Nanobody replacements against a cyclase

Target, a cyclase (possibly a single domain of it): MSLETNKELIRRFYTEIDAGNIDALDELVDENYLDHSPAPFPGLEASGREGLKQEFRLFWEATPGTHRIEDQVAEGDKVVTRLLCSGTHTGDLPGIPATGNRMEMTATVIHRIENGRIAEKWSDKDVLAMLQQLGVIPAATR

Starting nanobody (VHH, 114 residues): QVQLVESGGGLVQAGGSLRLSCAASGSTISKYVIGWYRQAPGKQRELVAAITSNDKTWYADSVKGRFTLSRDNAKNTVYLQMNSLKPEDTAVYYCNVVTAPDYWGQGTQVTVSS

Backbone model:
């Protein structure tokens, strides 16, 4: 697989999840997908591709938004994507009733591609900033 | 379901130190954002410190520089190291999952005498 083909797979992945097309993950993501940095919410117990679909359903319904790709680099079987994630908290998250707040979060995500599918993920996300915007942790004093 | 138990409280003189423990069972503590809360008599419970799954920390202004969070994954435990304790730190201390604080344990009493 070319480095450009791997980048295109990741761009398609974000396009499909932003459109709410959960079933597209059956084509894009390996069944035994491993996320080393899963979302920090109780009740997301399923693993693999099915676990990813459960997580996506929760956030797509609770915080609809977009993943804007700011930069992308590929080498070997890995793609690194720098993202600006944004959304609006219009549905309930576990323990956090909808606030109506707009949210933005930066992320850097490494995906490993195997056999034309996303197989693994490592991410560095600003979870603290997210929880501050949701009102769960107090905002930093300015 | 993660279950959290607080321990390590006690009586200490002002300027002293204590280390509180938040021990988890039923799930892996590093999966969650763990917060330490305190409640003094007649006051509302307040979040004083939080640690994320990737070891980023937040501290309330009243404790910043004196309190330090850490996590020991082998023991499935989050620690709150409290230094330079003041009488104003006297409270019952609780730990909980910040994203879904469904239940509160009995907490652990910290009493700082002058």
């Amino acid at each position: 697989m070319s480095l450009e083909t791997n980048k295109e797979l990741i761009r398609r992945f974000y396009t499909e999840i932003d459109a709410g097309n959960i079933d597209a993950l059956d084509e894009l993501v390996d069944e035994n997908y491993l996320d080393h940095s899963p979302a920090p919410f109780p009740g997301l117990e399923a693993s693999g591709r099915e676990g990813l679909k459960q997580e996506f359903r929760l956030f797509w319904e609770a915080t609809p938004g977009t993943h804007r790709i700011e930069d992308q680099v590929a080498e070997g079987d890995k793609v690194v994507t720098r993202l600006l994630c944004s959304g609006t908290h219009t549905g309930d998250l576990p323990g956090i009733p909808a606030t109506g707040n707009r949210m933005e979060m930066t992320a850097t995500v490494i995906h490993r591609i195997e056999n034309g599918r996303i197989a693994e993920k490592w991410s560095d996300k600003d979870v603290l900033a997210m929880l501050q915007q949701l009102g769960v942790i107090p905002a930093a004093t300015r | 379901q993660v279950q959290l138990v607080e321990s390590g409280g006690g009586l200490v003189q002002a300027g002293g130190s204590l280390r509180l423990s938040c021990a988890a069972s039923g799930s892996t503590i590093s999966k969650y954002v763990i917060g330490w809360y305190r409640q003094a008599p007649g006051k509302q419970r307040e979040l004083v410190a939080a640690i994320t799954s990737n070891d980023k920390t937040w501290y309330a202004d009243s404790v910043k520089g004196r309190f330090t969070l850490s996590r020991d994954n082998a023991k499935n435990t989050v620690y709150l190291q409290m230094n330079s304790l003041k009488p104003e730190d006297t409270a019952v201390y609780y730990c909980n999952v910040v994203t879904a604080p469904d239940y509160w344990g009995q907490g652990t009493q910290v009493t700082v005498s002058s």

Residues are numbered sequentially along each chain, not by an antibody scheme. The site on the target was largely made of loops: the proline-rich stretch from P38 to E45, P94 to I96, and the segment from V136 to T141. Beside them lay the charged run D124, K125 and D126, which led into a helix carrying V127, L128, L131 and Q132.

In the starting nanobody, CDR1 used K31 for a salt bridge with target E45, Y32 to cover target P42, and V33 to reach target P40 and L131. In CDR2, T52 and W58 both met target L128, and W58 also lay against target I137 and P138. Framework residue L47 touched that same I137. In CDR3, V97 and A100 flanked target P42, V98 met target V136 and I137, and T99 sat against target F41 and L131 while hydrogen bonding to the backbone of P40.

All structures and binding outcomes here came from computation, and none was measured. Every replacement was made in the nanobody and compared with the working design, meaning the best one up to that round.

Round 1. Binding was evaluated for T99F in CDR3, which was predicted to hurt it. The threonine had fitted against target F41 and L131 and hydrogen bonded to the P40 backbone. With phenylalanine, the nanobody could not be placed reliably on the target. The ring was probably too large for the space, and the starting design was kept.

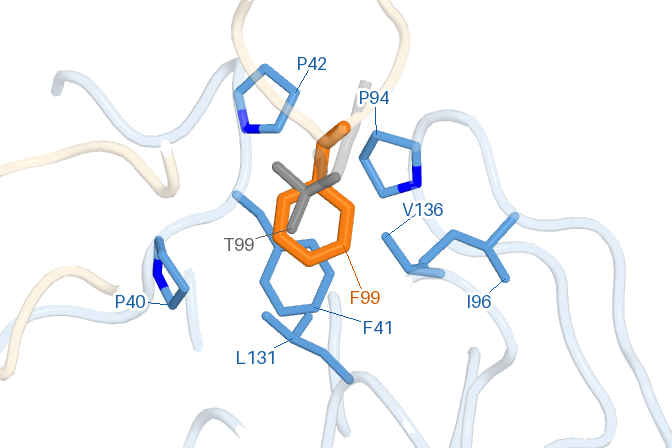
T99F near target P40, F41 and L131, with the old side chain in gray, the new one in orange and target residues in blue. The close-ups each come from a single predicted structure, whose polar contacts are dashed; only those that persist from model to model count as bonds in the text.

Round 2. T99E weakened predicted binding to the target and was set aside. Again no dependable complex emerged. Glutamate is longer than threonine and charged, and a carboxylate next to target F41 and L131 would plausibly lose its water without finding a partner.

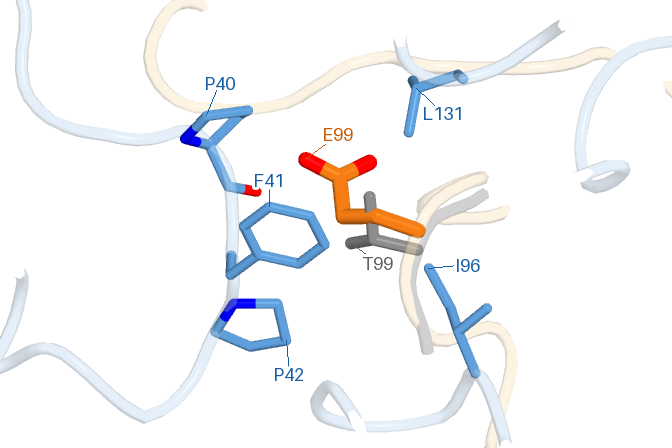
T99E with target P40, F41, I96 and L131.

Round 3. Y32R in CDR1 made the nanobody a poorer binder in the model and was not kept. The tyrosine had rested on target P42, whereas the arginine variant had no well-defined position on the target. Aromatic rings stack well on proline, and a flexible, charged chain was probably a poor substitute.

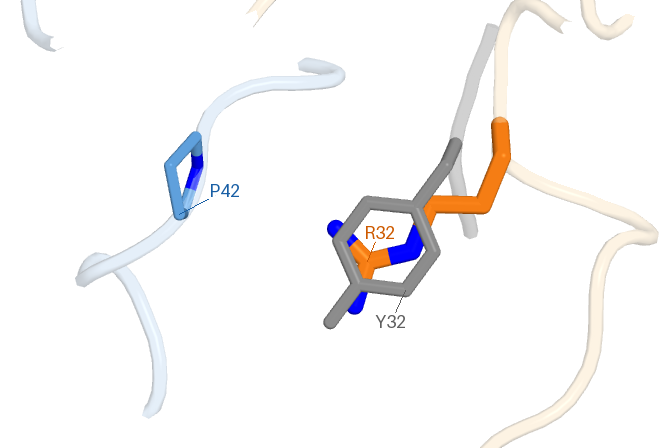
Y32R beside target P42.

Round 4. When the nanobody took on K31T in CDR1, its expected engagement with the target was impaired. The lysine had formed a salt bridge with target E45, and threonine has neither the charge nor the reach for that. The variant's placement was uncertain, so this explanation was only an inference. K31 stayed.

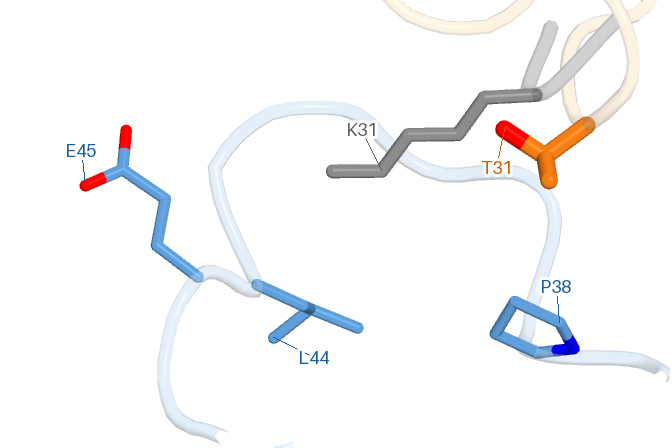
K31T with target P38, L44 and E45.

Round 5. Binding was evaluated for T52E in CDR2, which was predicted to help it. The glutamate kept the threonine's contact with target L128 but brought a negative charge close to target D126, normally a liability. Elsewhere, nanobody K56 gained a salt bridge with D126, K31 reached target P38 and Y32 reached target P40, while V33 lost P40 and W58 lost L128. The benefit may have come from this resettling, since the glutamate's own contacts did not explain it. The T52E variant became the working design.

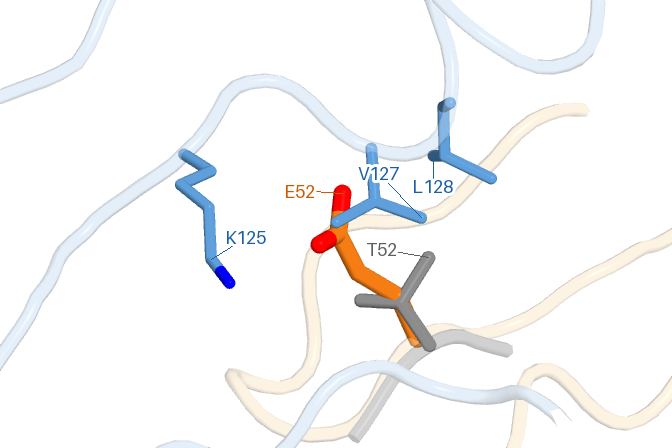
T52E with target K125, V127 and L128.

Round 6. E52F greatly weakened predicted binding. It removed the like-charge pairing with target D126 and offered a hydrophobic partner for L128, yet no trustworthy complex resulted. Since threonine and glutamate had both been accommodated here, a rigid ring was probably too bulky so near the target helix. E52 was retained.

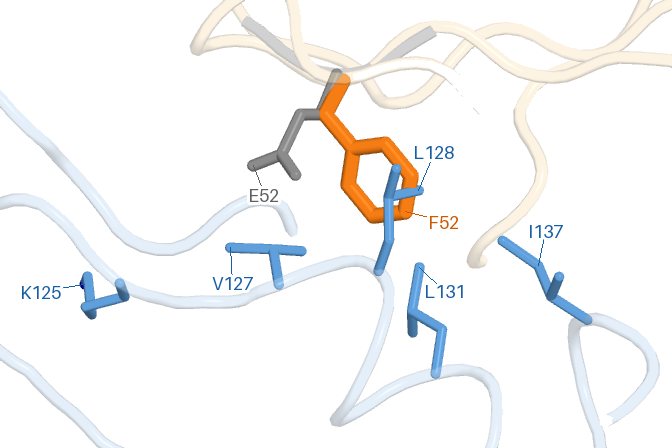
E52F laid onto the earlier design's pose, with target V127, L128 and L131.

Round 7. Y32V made the nanobody bind much worse in the model and was dropped. In the working design the tyrosine spanned target P40, F41 and P42, while valine made no lasting contact with the target. Together with round 3, this suggested that the broad ring mattered, and that being hydrophobic was not enough.

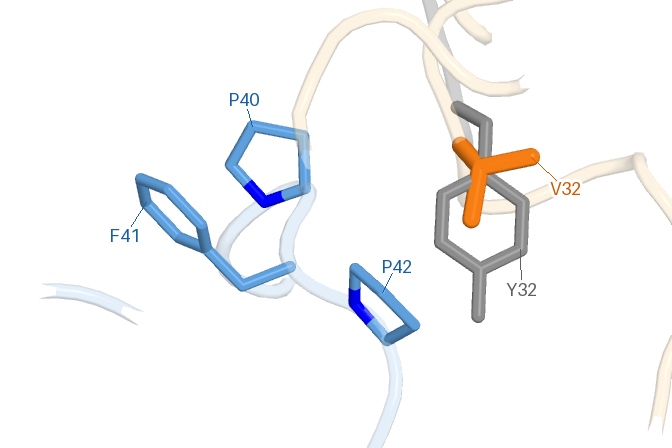
Y32V with target P40, F41 and P42.

Round 8. With K31G, the nanobody's expected engagement was impaired. By this stage the lysine lay along target P38 and hydrogen bonded to the F41 backbone, whereas glycine only grazed target P40. Like threonine earlier, it probably lacked the length and the amino group needed to hold this loop. The working design was unchanged.

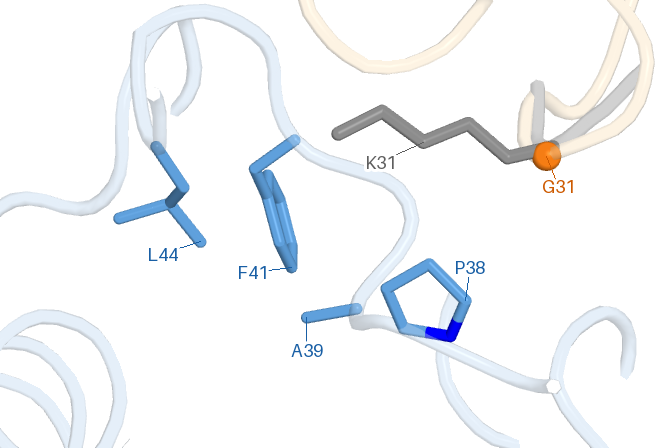
K31G with target P38, A39, F41 and L44.

Round 9. Binding was evaluated for V33R in CDR1, which was predicted to hurt it badly. The valine had made a compact hydrophobic contact with target L131, and the arginine variant found no reliable binding position. A long, charged side chain probably could not be housed against this nonpolar face of the helix, and V33 stayed.

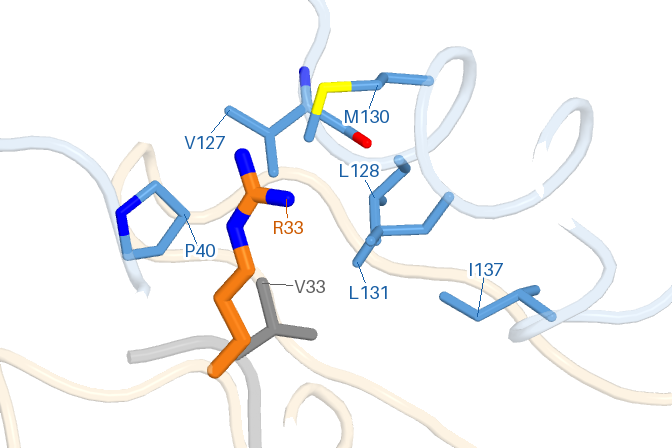
V33R laid onto the earlier design's pose, with target P40, L128 and L131.

Round 10. K56R in CDR2 strengthened predicted binding to the target. The lysine had paired with target D126 and touched L128. Arginine kept both contacts, lay more closely along D126, and added a salt bridge to target D124 and a hydrogen bond to the K125 backbone. Its guanidinium group can donate hydrogen bonds in several directions, which likely suited the neighboring aspartates. Although nanobody V98 lost touch with target V136, K56R joined T52E in the working design.

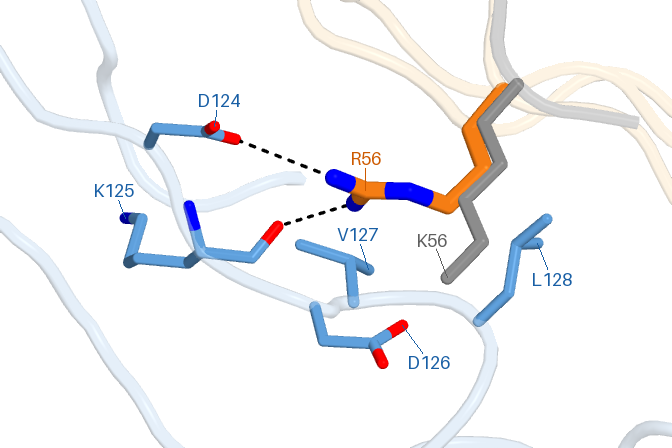
K56R with target D124, K125, D126 and L128.

Round 11. Y32M in CDR1 and V98F in CDR3 together made the nanobody a much poorer binder in the model. Y32 had covered target P40 to P42 and V98 had met target I137, but the double variant could not be positioned with any certainty. Losing the ring at 32 fitted the earlier results, though crowding at 98 could also have contributed. Neither replacement was kept.

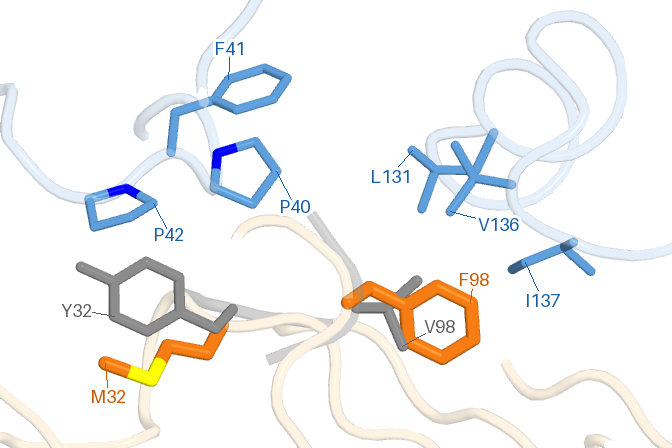
V98F and Y32M with target P40, F41, P42, V136 and I137.

Round 12. When the nanobody took on R56H in CDR2 and A100L in CDR3, its expected engagement was severely impaired. Histidine, shorter and mostly uncharged, gave up the arginine's bonds to target D124, K125 and D126 and only brushed L128. Leucine rested on target P42 as alanine had. Elsewhere, nanobody K31 gained a hydrogen bond to the target L44 backbone and V98 regained target V136, while Y32 lost target F41. The missing salt bridges were the likelier cause, although the pair did not isolate them. Both replacements were discarded.

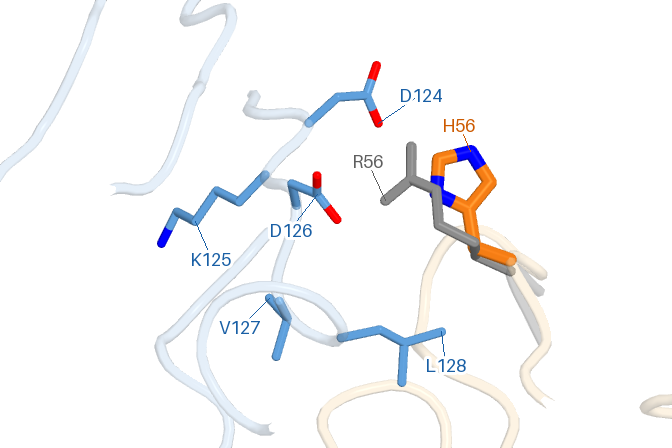
R56H with target D124, K125, D126 and L128.

Round 13. Binding was evaluated for N54S in CDR2 with T99V in CDR3, which together were predicted to help it. Each gave up a hydrogen bond: N54 had one to target D124, and T99 had one to the target P40 backbone. Serine made no persistent contact, while valine stayed against target F41 and L131. Nanobody V33 gained target P40 and L128, E52 gained a hydrogen bond to the target V127 backbone, and Y32 slipped off target F41 and P42.

Valine has threonine's shape with a methyl in place of the hydroxyl, so it plausibly suited a tight, nonpolar spot where phenylalanine and glutamate had fared poorly. Neither replacement was tested alone, so the credit could not be divided. Both entered the working design.

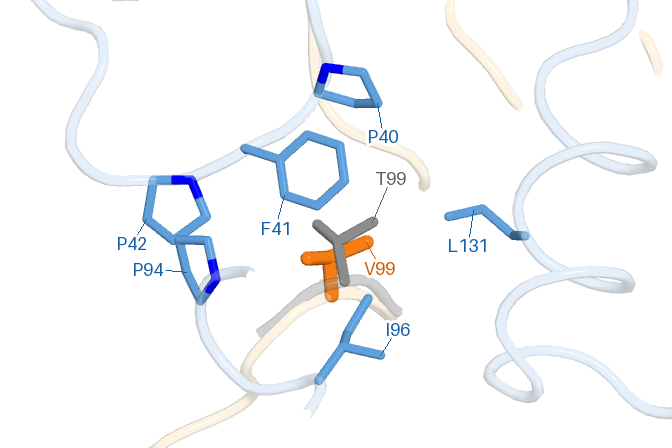
T99V with target P40, F41, I96 and L131.

Round 14. S30R in CDR1 left predicted binding about the same. The serine had no sustained contact, and arginine only skimmed target H36 and P38. The position probably lay at the rim of the interface, where a long side chain could stay in solvent. The working design kept S30.

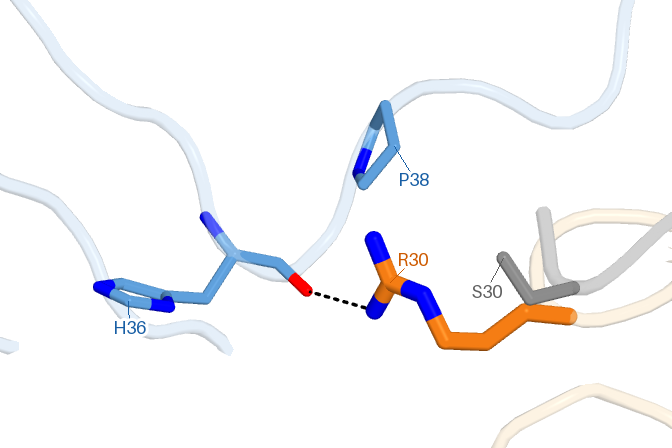
S30R with target H36 and P38.

Round 15. R56S and W58Y, both in CDR2, made the nanobody bind far worse in the model and were not adopted. The arginine had been pairing with target D124 and lying against D126, whereas serine made only glancing contact with L128. Tyrosine preserved the tryptophan's contacts with target I137 and P138. The effect spread to CDR1, where K31 lost target P38 and the F41 backbone and V33 lost target L128. As in round 12, suspicion fell on the loss of the arginine, though a cost from the smaller ring at 58 could not be excluded.

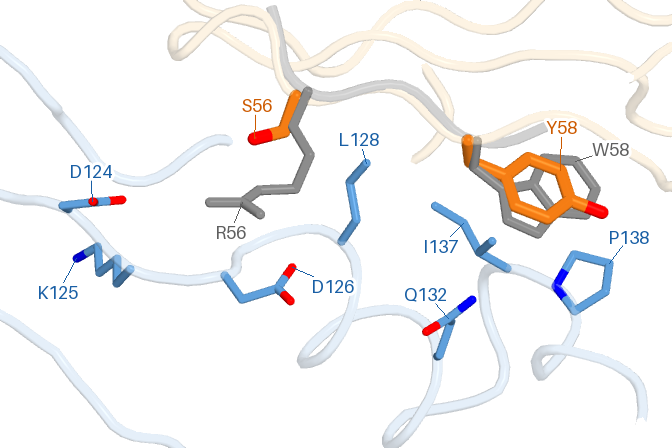
W58Y and R56S with target D124, D126, L128, I137 and P138.

Round 16. With Y32R in CDR1 and A50S in CDR2, the nanobody's expected engagement was sharply impaired. Both original residues were by then only lightly involved, Y32 with target P40 and E45, and A50 with target L128 and I137. Even so, the variant had no dependable placement, which those slight contacts did not explain. Y32R alone had also lowered predicted binding in round 3, so the tyrosine may have helped shape CDR1, while the effect of A50S remained unknown. Neither was carried forward.

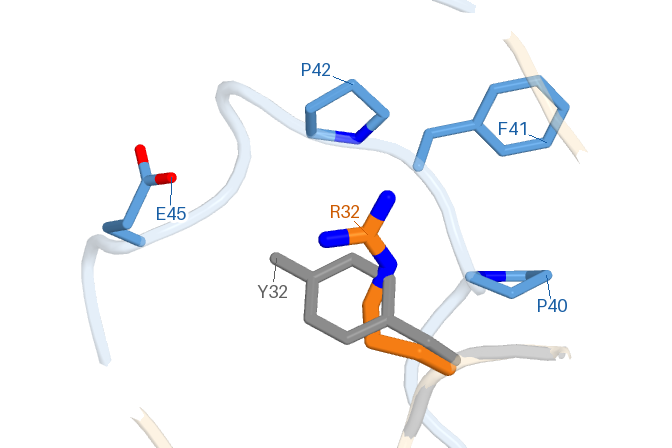
Y32R laid onto the earlier design's pose, with target P40, F41, P42 and E45.

Round 17. Binding was evaluated for K31S in CDR1, which was predicted to hurt it. Serine still touched target P38 but lost the lysine's hydrogen bonds to the F41 and L44 backbone, and nanobody V33 lost target L128. As with threonine and glycine, the side chain was probably too short to reach the loop's polar groups. K31 was kept.

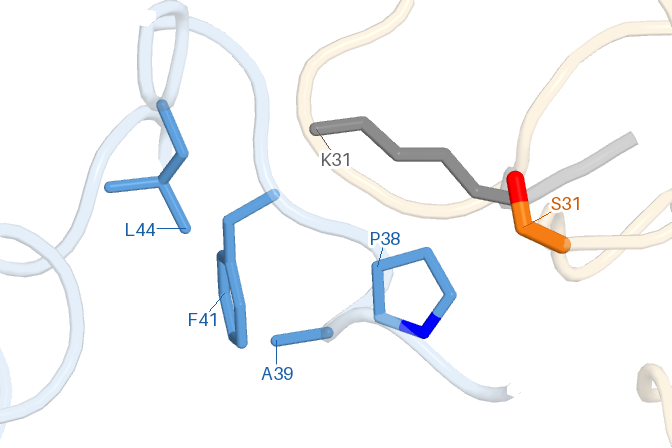
K31S with target P38, A39, F41 and L44.

The best design overall was the one from round 13, carrying T52E, N54S, K56R and T99V. It was predicted to bind far better than the starting nanobody, and its interface was modelled with confidence.

Final nanobody: QVQLVESGGGLVQAGGSLRLSCAASGSTISKYVIGWYRQAPGKQRELVAAIESSDRTWYADSVKGRFTLSRDNAKNTVYLQMNSLKPEDTAVYYCNVVVAPDYWGQGTQVTVSS

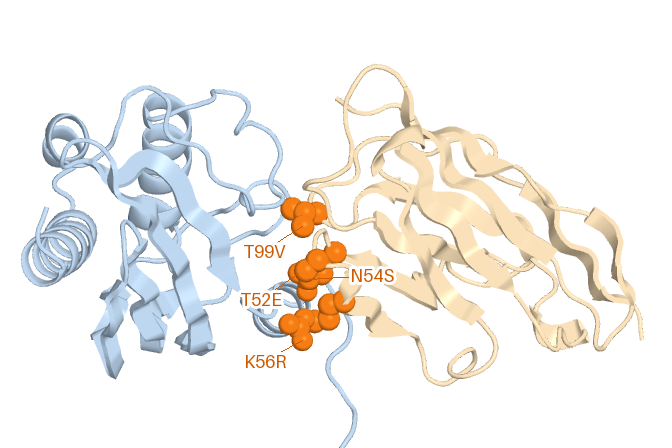
The whole final complex, with the target in pale blue, the nanobody in pale orange and the side chains that differ from the start as orange spheres.

For this target, the predictions favored a close-fitting hydrophobic center with a long, positively charged side chain on either side. In the center, nanobody V33 met target P40, L128 and L131, and V99 met target F41 and L131. Both positions appeared to need small, uncharged, branched residues. Nanobody L47, W58, V98 and A100 extended the nonpolar surface over target V136, I137, P138 and P42, although none was varied alone.

On one side, lysine was favored at nanobody position 31, where it reached the backbone of target F41 and L44. On the other, arginine was favored at 56, facing target D124 and D126. Glutamate was preferred at 52 despite the nearby D126, perhaps because it could hydrogen bond to the backbone of target V127 and L128 at the start of the helix, as it did in the final model. Tyrosine remained the best residue tried at 32, even after its direct contacts had faded.

The predictions argued against bulk or charge at nanobody positions 33 and 99, a large ring at 52, short side chains at 31, and removal of the ring at 32. Less directly, since it was seen only in paired replacements, they also argued against giving up the positive charge at 56.